# Mutating an antibody against a Bacteroidota VOC domain-containing protein

Target, a VOC domain-containing protein from Bacteroidota: MKVNRFITNVCSDHLQRSADFYCELFGLDKSFESDWFMLLQSDHLELGIVKRSHDIVPEKYKHKASGFYLTFVVNNVETVHQKLIKTRYPIVDPPQDTFYGQRRMLITDPDGTLIDISSPVEGFQFE

Starting antibody, numbered sequentially along each chain: VH: EVQLVESGGGLVQPGGSLRLSCEASEITRLSLPMNWVRQAPGKGLEWVSIIITENLTGYADSVKGRFTISRDNSKNTMYLQMNSLRAEDTAVYYCARWGLKKMQLFWGQGTLVTVSS VL: QSVLTQPPSVSAAPGQKVTISCSGSSSKNDKAYFSWYQQLPGTAPKLLIYDNNDRPSGIPDRFSGSKSGTSATLGITGLQTGDEADYYCGTPGRNSPYFVFGGGTKLTVL

This is the structural model for those sequences.
Amino acid sequence: MKVNRFITNVCSDHLQRSADFYCELFGLDKSFESDWFMLLQSDHLELGIVKRSHDIVPEKYKHKASGFYLTFVVNNVETVHQKLIKTRYPIVDPPQDTFYGQRRMLITDPDGTLIDISSPVEGFQFE
Amino acid sequence: EVQLVESGGGLVQPGGSLRLSCEASEITRLSLPMNWVRQAPGKGLEWVSIIITENLTGYADSVKGRFTISRDNSKNTMYLQMNSLRAEDTAVYYCARWGLKKMQLFWGQGTLVTVSS
Amino acid sequence: QSVLTQPPSVSAAPGQKVTISCSGSSSKNDKAYFSWYQQLPGTAPKLLIYDNNDRPSGIPDRFSGSKSGTSATLGITGLQTGDEADYYCGTPGRNSPYFVFGGGTKLTVL
Repeated sequence: MKVNRFITNVCSDHLQRSADFYCELFGLDKSFESDWFMLLQSDHLELGIVKRSHDIVPEKYKHKASGFYLTFVVNNVETVHQKLIKTRYPIVDPPQDTFYGQRRMLITDPDGTLIDISSPVEGFQFE
Repeated sequence: EVQLVESGGGLVQPGGSLRLSCEASEITRLSLPMNWVRQAPGKGLEWVSIIITENLTGYADSVKGRFTISRDNSKNTMYLQMNSLRAEDTAVYYCARWGLKKMQLFWGQGTLVTVSS
Repeated sequence: QSVLTQPPSVSAAPGQKVTISCSGSSSKNDKAYFSWYQQLPGTAPKLLIYDNNDRPSGIPDRFSGSKSGTSATLGITGLQTGDEADYYCGTPGRNSPYFVFGGGTKLTVL
């Protein structure tokens, strides 16, 4: 079996605001817009935003996500950090070097989904 | 410039079936949404169907349950399976690619479907 | 379903200006992304204007678009006999149908 496409869908109470958040912060483009679903794309990834209250989401799954988080690897996490400070966006953990060679910042999206924004630490070698 | 070329049109009896194809001249970026639009002789443009992702599709009420849109990205080809055809389905069928960000349409040349006894 | 209303026909002499209206779109917001399509006799439609007032490469600046509230307008100046065509406005839907066209306007250049 071959997987032809993998799309992460964030169920959101704030469809437009969530789509705008990902587009503005990570440079994604809105390739489809509707009242219940936004498809966001770049050259390398796709992200769906689905209205949580819509019937396409089964009732017992109309809750905030848990047990995973999203990682966006960017060229320089400090650039994103400065932008978030200027707009006073809440930061869960400020940029810190990790044991696995990434400088990582943690934030949440408009629905409380955990977001890891990381950039590689120069010169790191993993044993 | 991406070019879209439709094929598979022809003459078919009511109740019959046809499969239309739309081939892109080069790889479409990121599998953008694609549409079928039809134009009956002497009439205006009518949106028929969209494929947003392989499993997210939409249809005009006039064709729901009879038409199925699909896509094979490895061949850069979109399809429209048309079943239970009726005389009112007679039209030129255009494929149309969705423009990034603003959802404007870029058109193919069209293929004629005639449903007649 | 949304209905986009266009006049069935307009006409003017070569060199003159015409406008074609398109009304009835929802004012939801955000943005109605109006686009305009030219269909020359016997040919497929071609994108003429998108995002209300932007021209794709290769479209001359005598074609212009504008939007006011729920209405869009196509303007054509310096009319040429080759502009004789059907013109359609269109906009994406926020729900099915995911794209809606106006009824079309036949432009005659006399």

All structures and effects here are computed, and none is measured in a laboratory.

## Design 1: heavy Leu30 to Lys, heavy Leu100 to Gly

Q: Heavy Leu30 in CDR-H1 has no steady contact, while Leu100 in CDR-H3 rests against target Asp29. How do these mutations compare with the starting antibody, our first incumbent?

A: They are predicted to weaken binding greatly. No reliable pose emerges, and the few original contacts do not explain so large a loss.

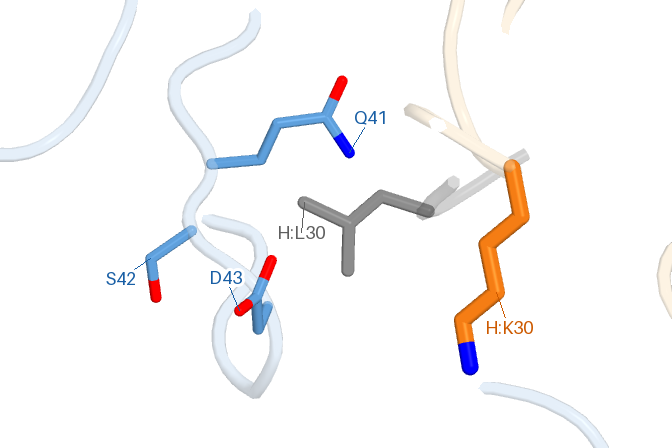
Heavy Leu30 to Lys near target Gln41, Ser42 and Asp43, with the old side chain gray, the new orange and the target's residues blue. Each close-up shows one of several predicted models, with close polar atoms joined by dashes; the text follows the consensus of the predictions, so the two can differ.

## Design 2: light Arg94 to Val, light Tyr98 to Lys

Q: In CDR-L3, Arg94 forms salt bridges with target Glu33 and Asp35 and hydrogen-bonds to the Ser34 and Asp35 backbone. Light Tyr98 touches target Phe32 and hydrogen-bonds to Trp36. What follows from replacing both?

A: The pair is expected to hurt badly, leaving the pose uncertain. Valine cannot form salt bridges, a plausible cause, though the lysine may contribute.

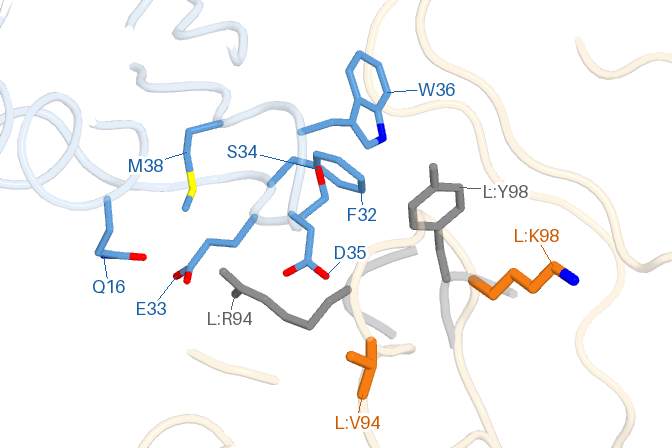
Light Arg94 to Val and Tyr98 to Lys, overlaid on the incumbent's pose by target Phe32 through Trp36.

## Design 3: heavy Ser31 to Asn, light Arg94 to Asp

Q: Heavy Ser31 grazes target Arg5 and Gln41, and light Arg94 pairs with Glu33 and Asp35. What do these mutations do?

A: They are predicted to impair binding severely, with no dependable pose. The new aspartate would face two acidic target residues, so repulsion is a reasonable suspect.

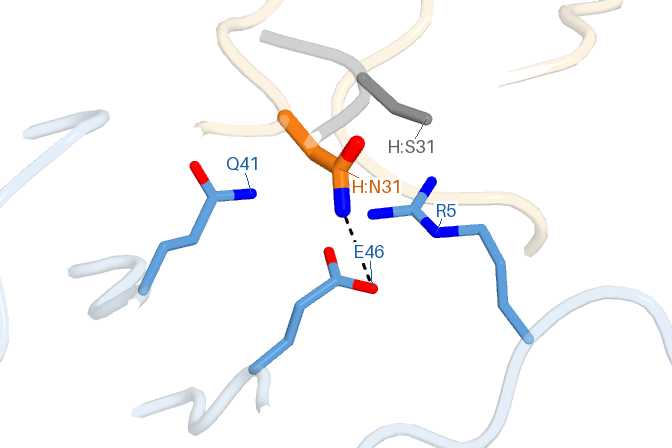
Heavy Ser31 to Asn beside target Arg5, Gln41 and Glu46.

## Design 4: heavy Leu30 to Lys, light Arg94 to Val, light Asn95 to Thr

Q: Heavy Leu30 lacks a steady partner, while light Arg94 and Asn95 both hold target Asp35, the latter by hydrogen bonding and packing. How does this trio fare?

A: A large drop in binding is predicted, and the antibody finds no clear placement. Disturbing both light-chain partners of Asp35 may be responsible.

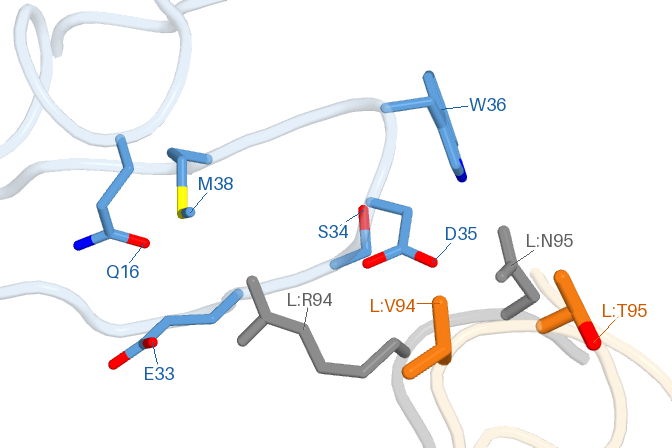
Light Arg94 to Val and Asn95 to Thr, overlaid on the incumbent's pose near target Glu33, Ser34 and Asp35.

## Design 5: light Asn95 to Arg, light Tyr98 to Phe

Q: Light Asn95 hydrogen-bonds to target Asp35, and Tyr98 contacts Phe32 and Trp36. What happens with a longer side chain at 95 and no hydroxyl at 98?

A: Binding is predicted to weaken sharply, and the pose is unresolved. Arginine could complement Asp35 in charge but may fit poorly in asparagine's place.

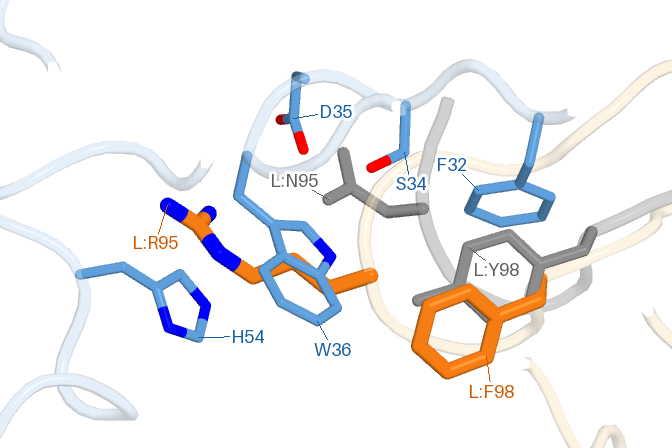
Light Asn95 to Arg and Tyr98 to Phe near target Phe32, Asp35 and Trp36.

## Design 6: heavy Ser31 to Tyr, heavy Leu56 to Gln, light Arg94 to Ser

Q: Heavy Ser31 brushes target Arg5 and Gln41, Leu56 in CDR-H2 lies against Trp36 and Phe37, and light Arg94 bridges Glu33 and Asp35. What is the combined effect?

A: These mutations are expected to hurt greatly. No pose is trustworthy, but losing both a hydrophobic contact and the salt bridges could account for it.

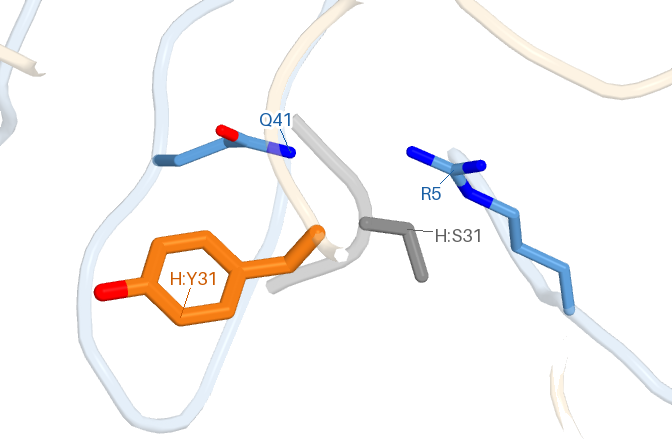
Heavy Ser31 to Tyr, overlaid on the incumbent's pose beside target Arg5 and Gln41.

## Design 7: heavy Leu30 to Tyr, heavy Ile52 to Ala

Q: Heavy Leu30 makes no lasting contact, and Ile52 in CDR-H2 presses on target Phe32. What if the first grows and the second shrinks?

A: The design is predicted to impair binding heavily and yields no settled pose. Alanine may be too short to cover the target's aromatic ring.

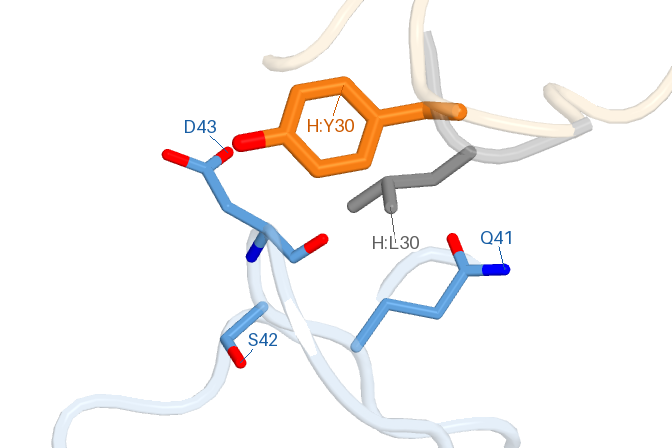
Heavy Leu30 to Tyr, overlaid on the incumbent's pose near target Gln41, Ser42 and Asp43.

## Design 8: heavy Leu32 to Asn, heavy Leu56 to Val, light Lys28 to Tyr

Q: Heavy Leu32 skims target Ser31 and Gln41, heavy Leu56 meets Trp36 and Phe37, and Lys28 in CDR-L1 forms a salt bridge with Asp35. How do the replacements perform?

A: Together they are expected to hurt substantially, with the placement unclear. Valine's shorter reach or the lost positive charge might matter, but neither is isolated.

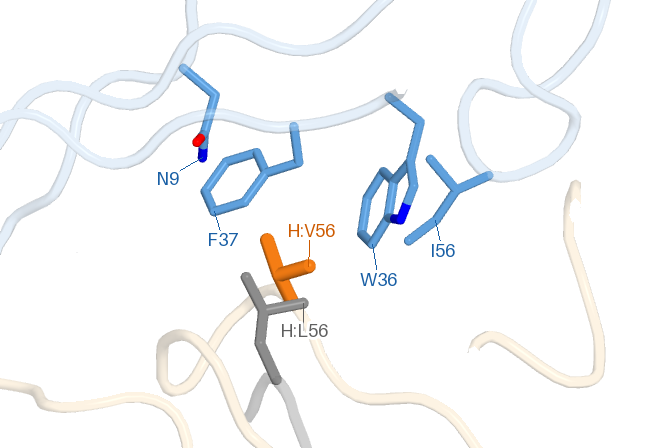
Heavy Leu56 to Val near target Trp36 and Phe37.

## Design 9: heavy Leu100 to Lys, light Arg94 to His

Q: Heavy Leu100 touches target Asp29, and light Arg94 pairs with Glu33 and Asp35. What do lysine and histidine bring?

A: They are predicted to weaken binding, though less drastically than the earlier designs. The pose remains uncertain. Histidine, shorter and mostly neutral, probably substitutes poorly for arginine.

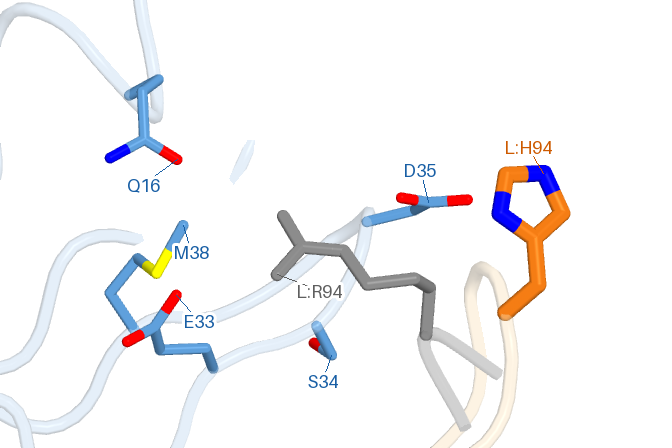
Light Arg94 to His, overlaid on the incumbent's pose near target Glu33, Ser34 and Asp35.

## Design 10: heavy Leu30 to Lys, heavy Met103 to Leu

Q: Heavy Leu30 has no consistent contact, while Met103 in CDR-H3 lies against target Phe32 and Glu33. What does this pair do?

A: It is predicted to impair binding markedly, without a credible pose. Branched leucine may not fit where flexible methionine does. The starting antibody remains the incumbent.

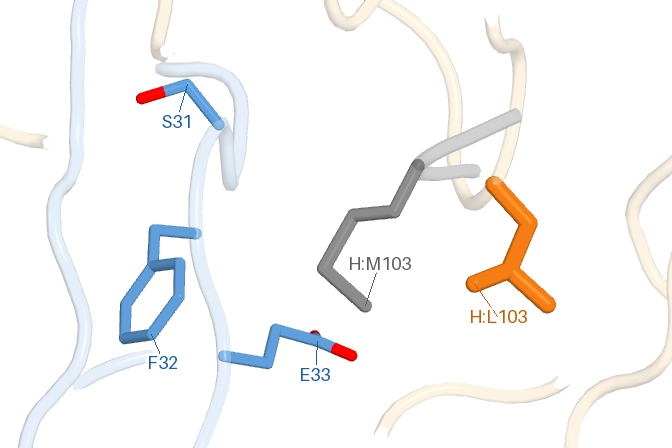
Heavy Met103 to Leu beside target Ser31, Phe32 and Glu33.

## Design 11: heavy Leu30 to Lys, heavy Ser31 to Lys, heavy Trp98 to Phe

Q: Heavy Leu30 has no steady partner, heavy Ser31 grazes target Arg5 and Gln41, and Trp98 in CDR-H3 hydrogen-bonds to the target's Ser31 backbone. How does changing all three turn out?

A: The combination is predicted to improve binding and becomes the incumbent. Heavy Lys30 forms a salt bridge with target Asp29 and touches Gln41 and Ser42. Heavy Lys31 hydrogen-bonds to the target's Asn4 backbone and, through its own backbone, to Arg5 and Gln41, despite Arg5's like charge. Heavy Phe98 only brushes target Ser31 and Phe32, while heavy Ile52 gains contact with Phe37.

The new polar contacts probably outweigh the lost hydrogen bond. Heavy Lys30 also appears in three losing designs, so its value may depend on the accompanying mutations.

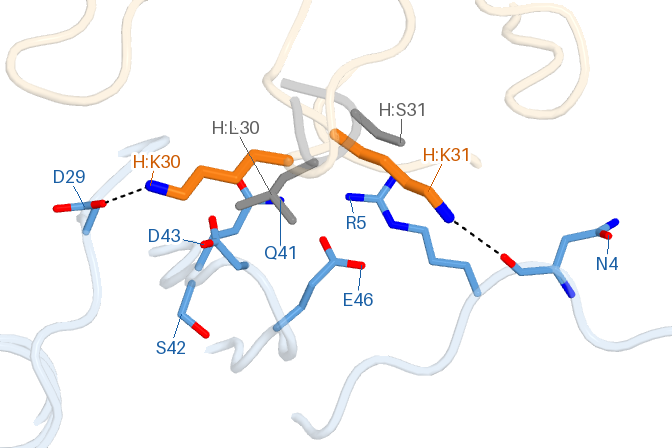
Heavy Ser31 to Lys and Leu30 to Lys among target Asn4, Arg5, Asp29, Gln41 and Ser42.

## Design 12: heavy Arg29 to Asn, heavy Gly99 to Phe, light Tyr98 to Ser

Q: Heavy Arg29 now forms a salt bridge with target Asp43, heavy Gly99 skims target Ser31, and light Tyr98 contacts Phe32 and Trp36. What comes of these mutations?

A: They are expected to hurt severely, so the incumbent stays. The pose shifts: heavy Asn29 merely grazes target Ser42, and neither heavy Phe99 nor light Ser98 holds a contact. Heavy Lys30 also loses its bridge to Asp29. The missing arginine charge or the added bulk at 99 may displace the antibody.

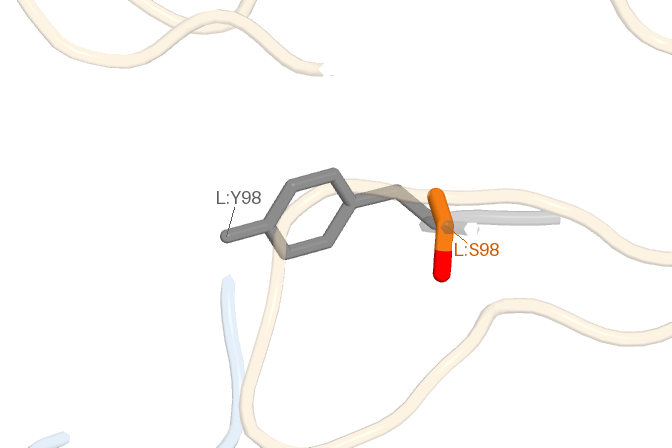
Light Tyr98 to Ser, with the incumbent overlaid on the new pose and no target residue near enough to draw.

## Design 13: heavy Ile50 to Leu, light Tyr98 to Thr

Q: Heavy Ile50 in CDR-H2 and light Tyr98 both touch target Phe32, and the tyrosine hydrogen-bonds to Trp36. What happens when both change?

A: Binding is predicted to strengthen, making this the incumbent. Heavy Leu50 keeps the Phe32 contact, while light Thr98 has no steady partner. Heavy Pro33 gains target Leu39, and light Arg94 loses its packing and backbone bond with Asp35.

The contacts do not clearly explain the gain. They do suggest that the tyrosine is dispensable here, and that losing its contacts may not explain the earlier setbacks.

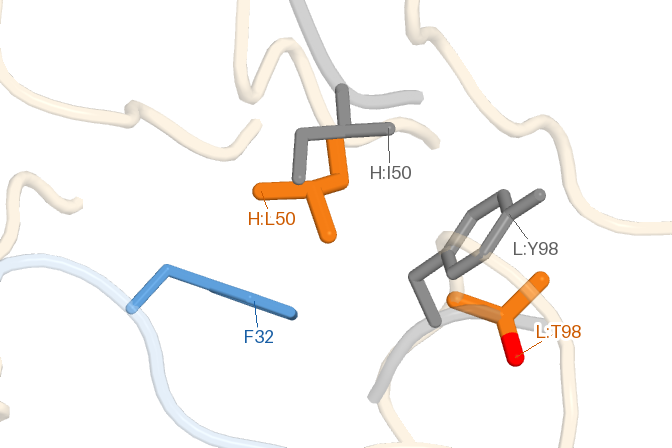
Light Tyr98 to Thr and heavy Ile50 to Leu near target Phe32, with the earlier antibody overlaid on the new pose.

## Design 14: heavy Leu100 to Gly, heavy Lys101 to Asp

Q: Heavy Leu100 now only brushes target Asp29, while Lys101 rests against it. What results from removing one side chain and reversing the other's charge?

A: This is expected to help, and both mutations join the incumbent. The heavy Gly100 backbone hydrogen-bonds to target Ser31. Heavy Asp101 bonds to the target's Lys30 backbone, despite sitting beside negative Asp29.

Glycine may let CDR-H3 settle against this target strand. It accompanies a loss in design 1, however, so any benefit seems to depend on context.

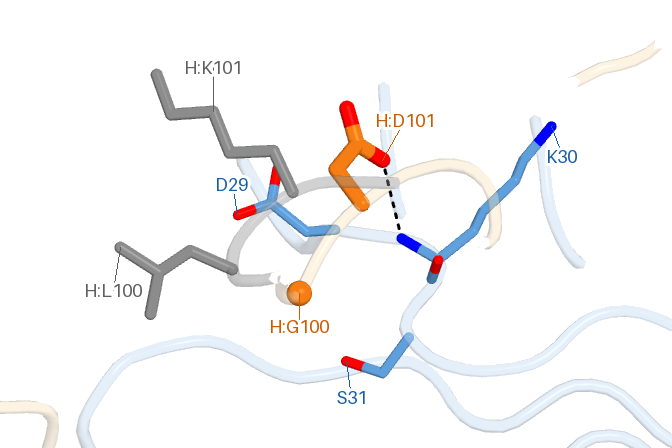
Heavy Lys101 to Asp and Leu100 to Gly beside target Asp29, Lys30 and Ser31.

## Design 15: heavy Gly100 to Leu, heavy Lys102 to Glu, light Ser96 to Pro

Q: Heavy Gly100, heavy Lys102 and light Ser96 use their backbones to hydrogen-bond to target Ser31, Lys30 and Trp36, respectively. How do substitutions here fare?

A: They are predicted to weaken binding greatly, with no reliable pose, and the incumbent stands. Proline restricts the backbone and lacks an amide hydrogen, while glutamate adds negative charge near target Asp29. Either could contribute, as could restoring leucine.

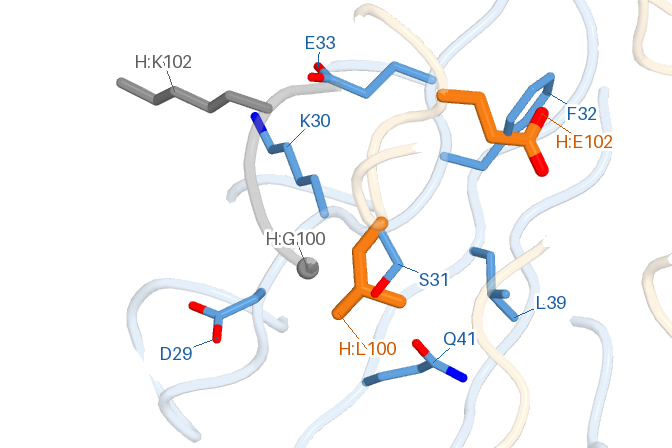
Heavy Gly100 to Leu and Lys102 to Glu, overlaid on the incumbent's pose along target Asp29 through Glu33.

## What the predictions favor

Design 14 is the best overall, with a confidently modelled interface and much stronger predicted binding than the start. It carries the mutations of designs 11, 13 and 14.

Final sequence: VH: EVQLVESGGGLVQPGGSLRLSCEASEITRKKLPMNWVRQAPGKGLEWVSLIITENLTGYADSVKGRFTISRDNSKNTMYLQMNSLRAEDTAVYYCARFGGDKMQLFWGQGTLVTVSS VL: QSVLTQPPSVSAAPGQKVTISCSGSSSKNDKAYFSWYQQLPGTAPKLLIYDNNDRPSGIPDRFSGSKSGTSATLGITGLQTGDEADYYCGTPGRNSPTFVFGGGTKLTVL

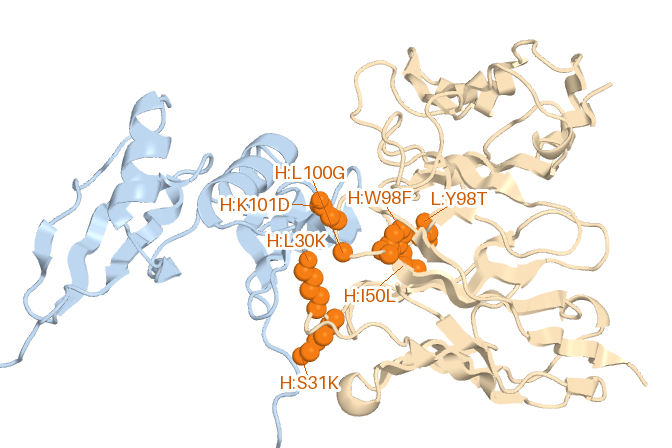
The final complex, with the target pale blue, the antibody pale orange and mutated side chains as orange spheres.

The predictions favor hydrophobic cover for target Phe32, supplied by heavy Pro33, Leu50, Ile52, Phe98 and Met103, with heavy Leu56 against Trp36 and Phe37. Around this patch, they favor complementary charges: heavy Lys30 for target Asp29, heavy Glu54 for Arg5, and light Arg94 for Asp35. Backbone hydrogen bonds complete the fit, from heavy Lys31 to target Arg5 and Gln41, from heavy Gly100 and Lys102 to the target's Lys30–Ser31 strand, and from light Asn95 and Ser96 to its Asp35–Trp36 loop.

They disfavor replacing light Arg94 or Asn95, shrinking heavy Ile52, and altering heavy Leu56 or Met103. No mutation is tested alone, so these preferences remain inferences from combinations.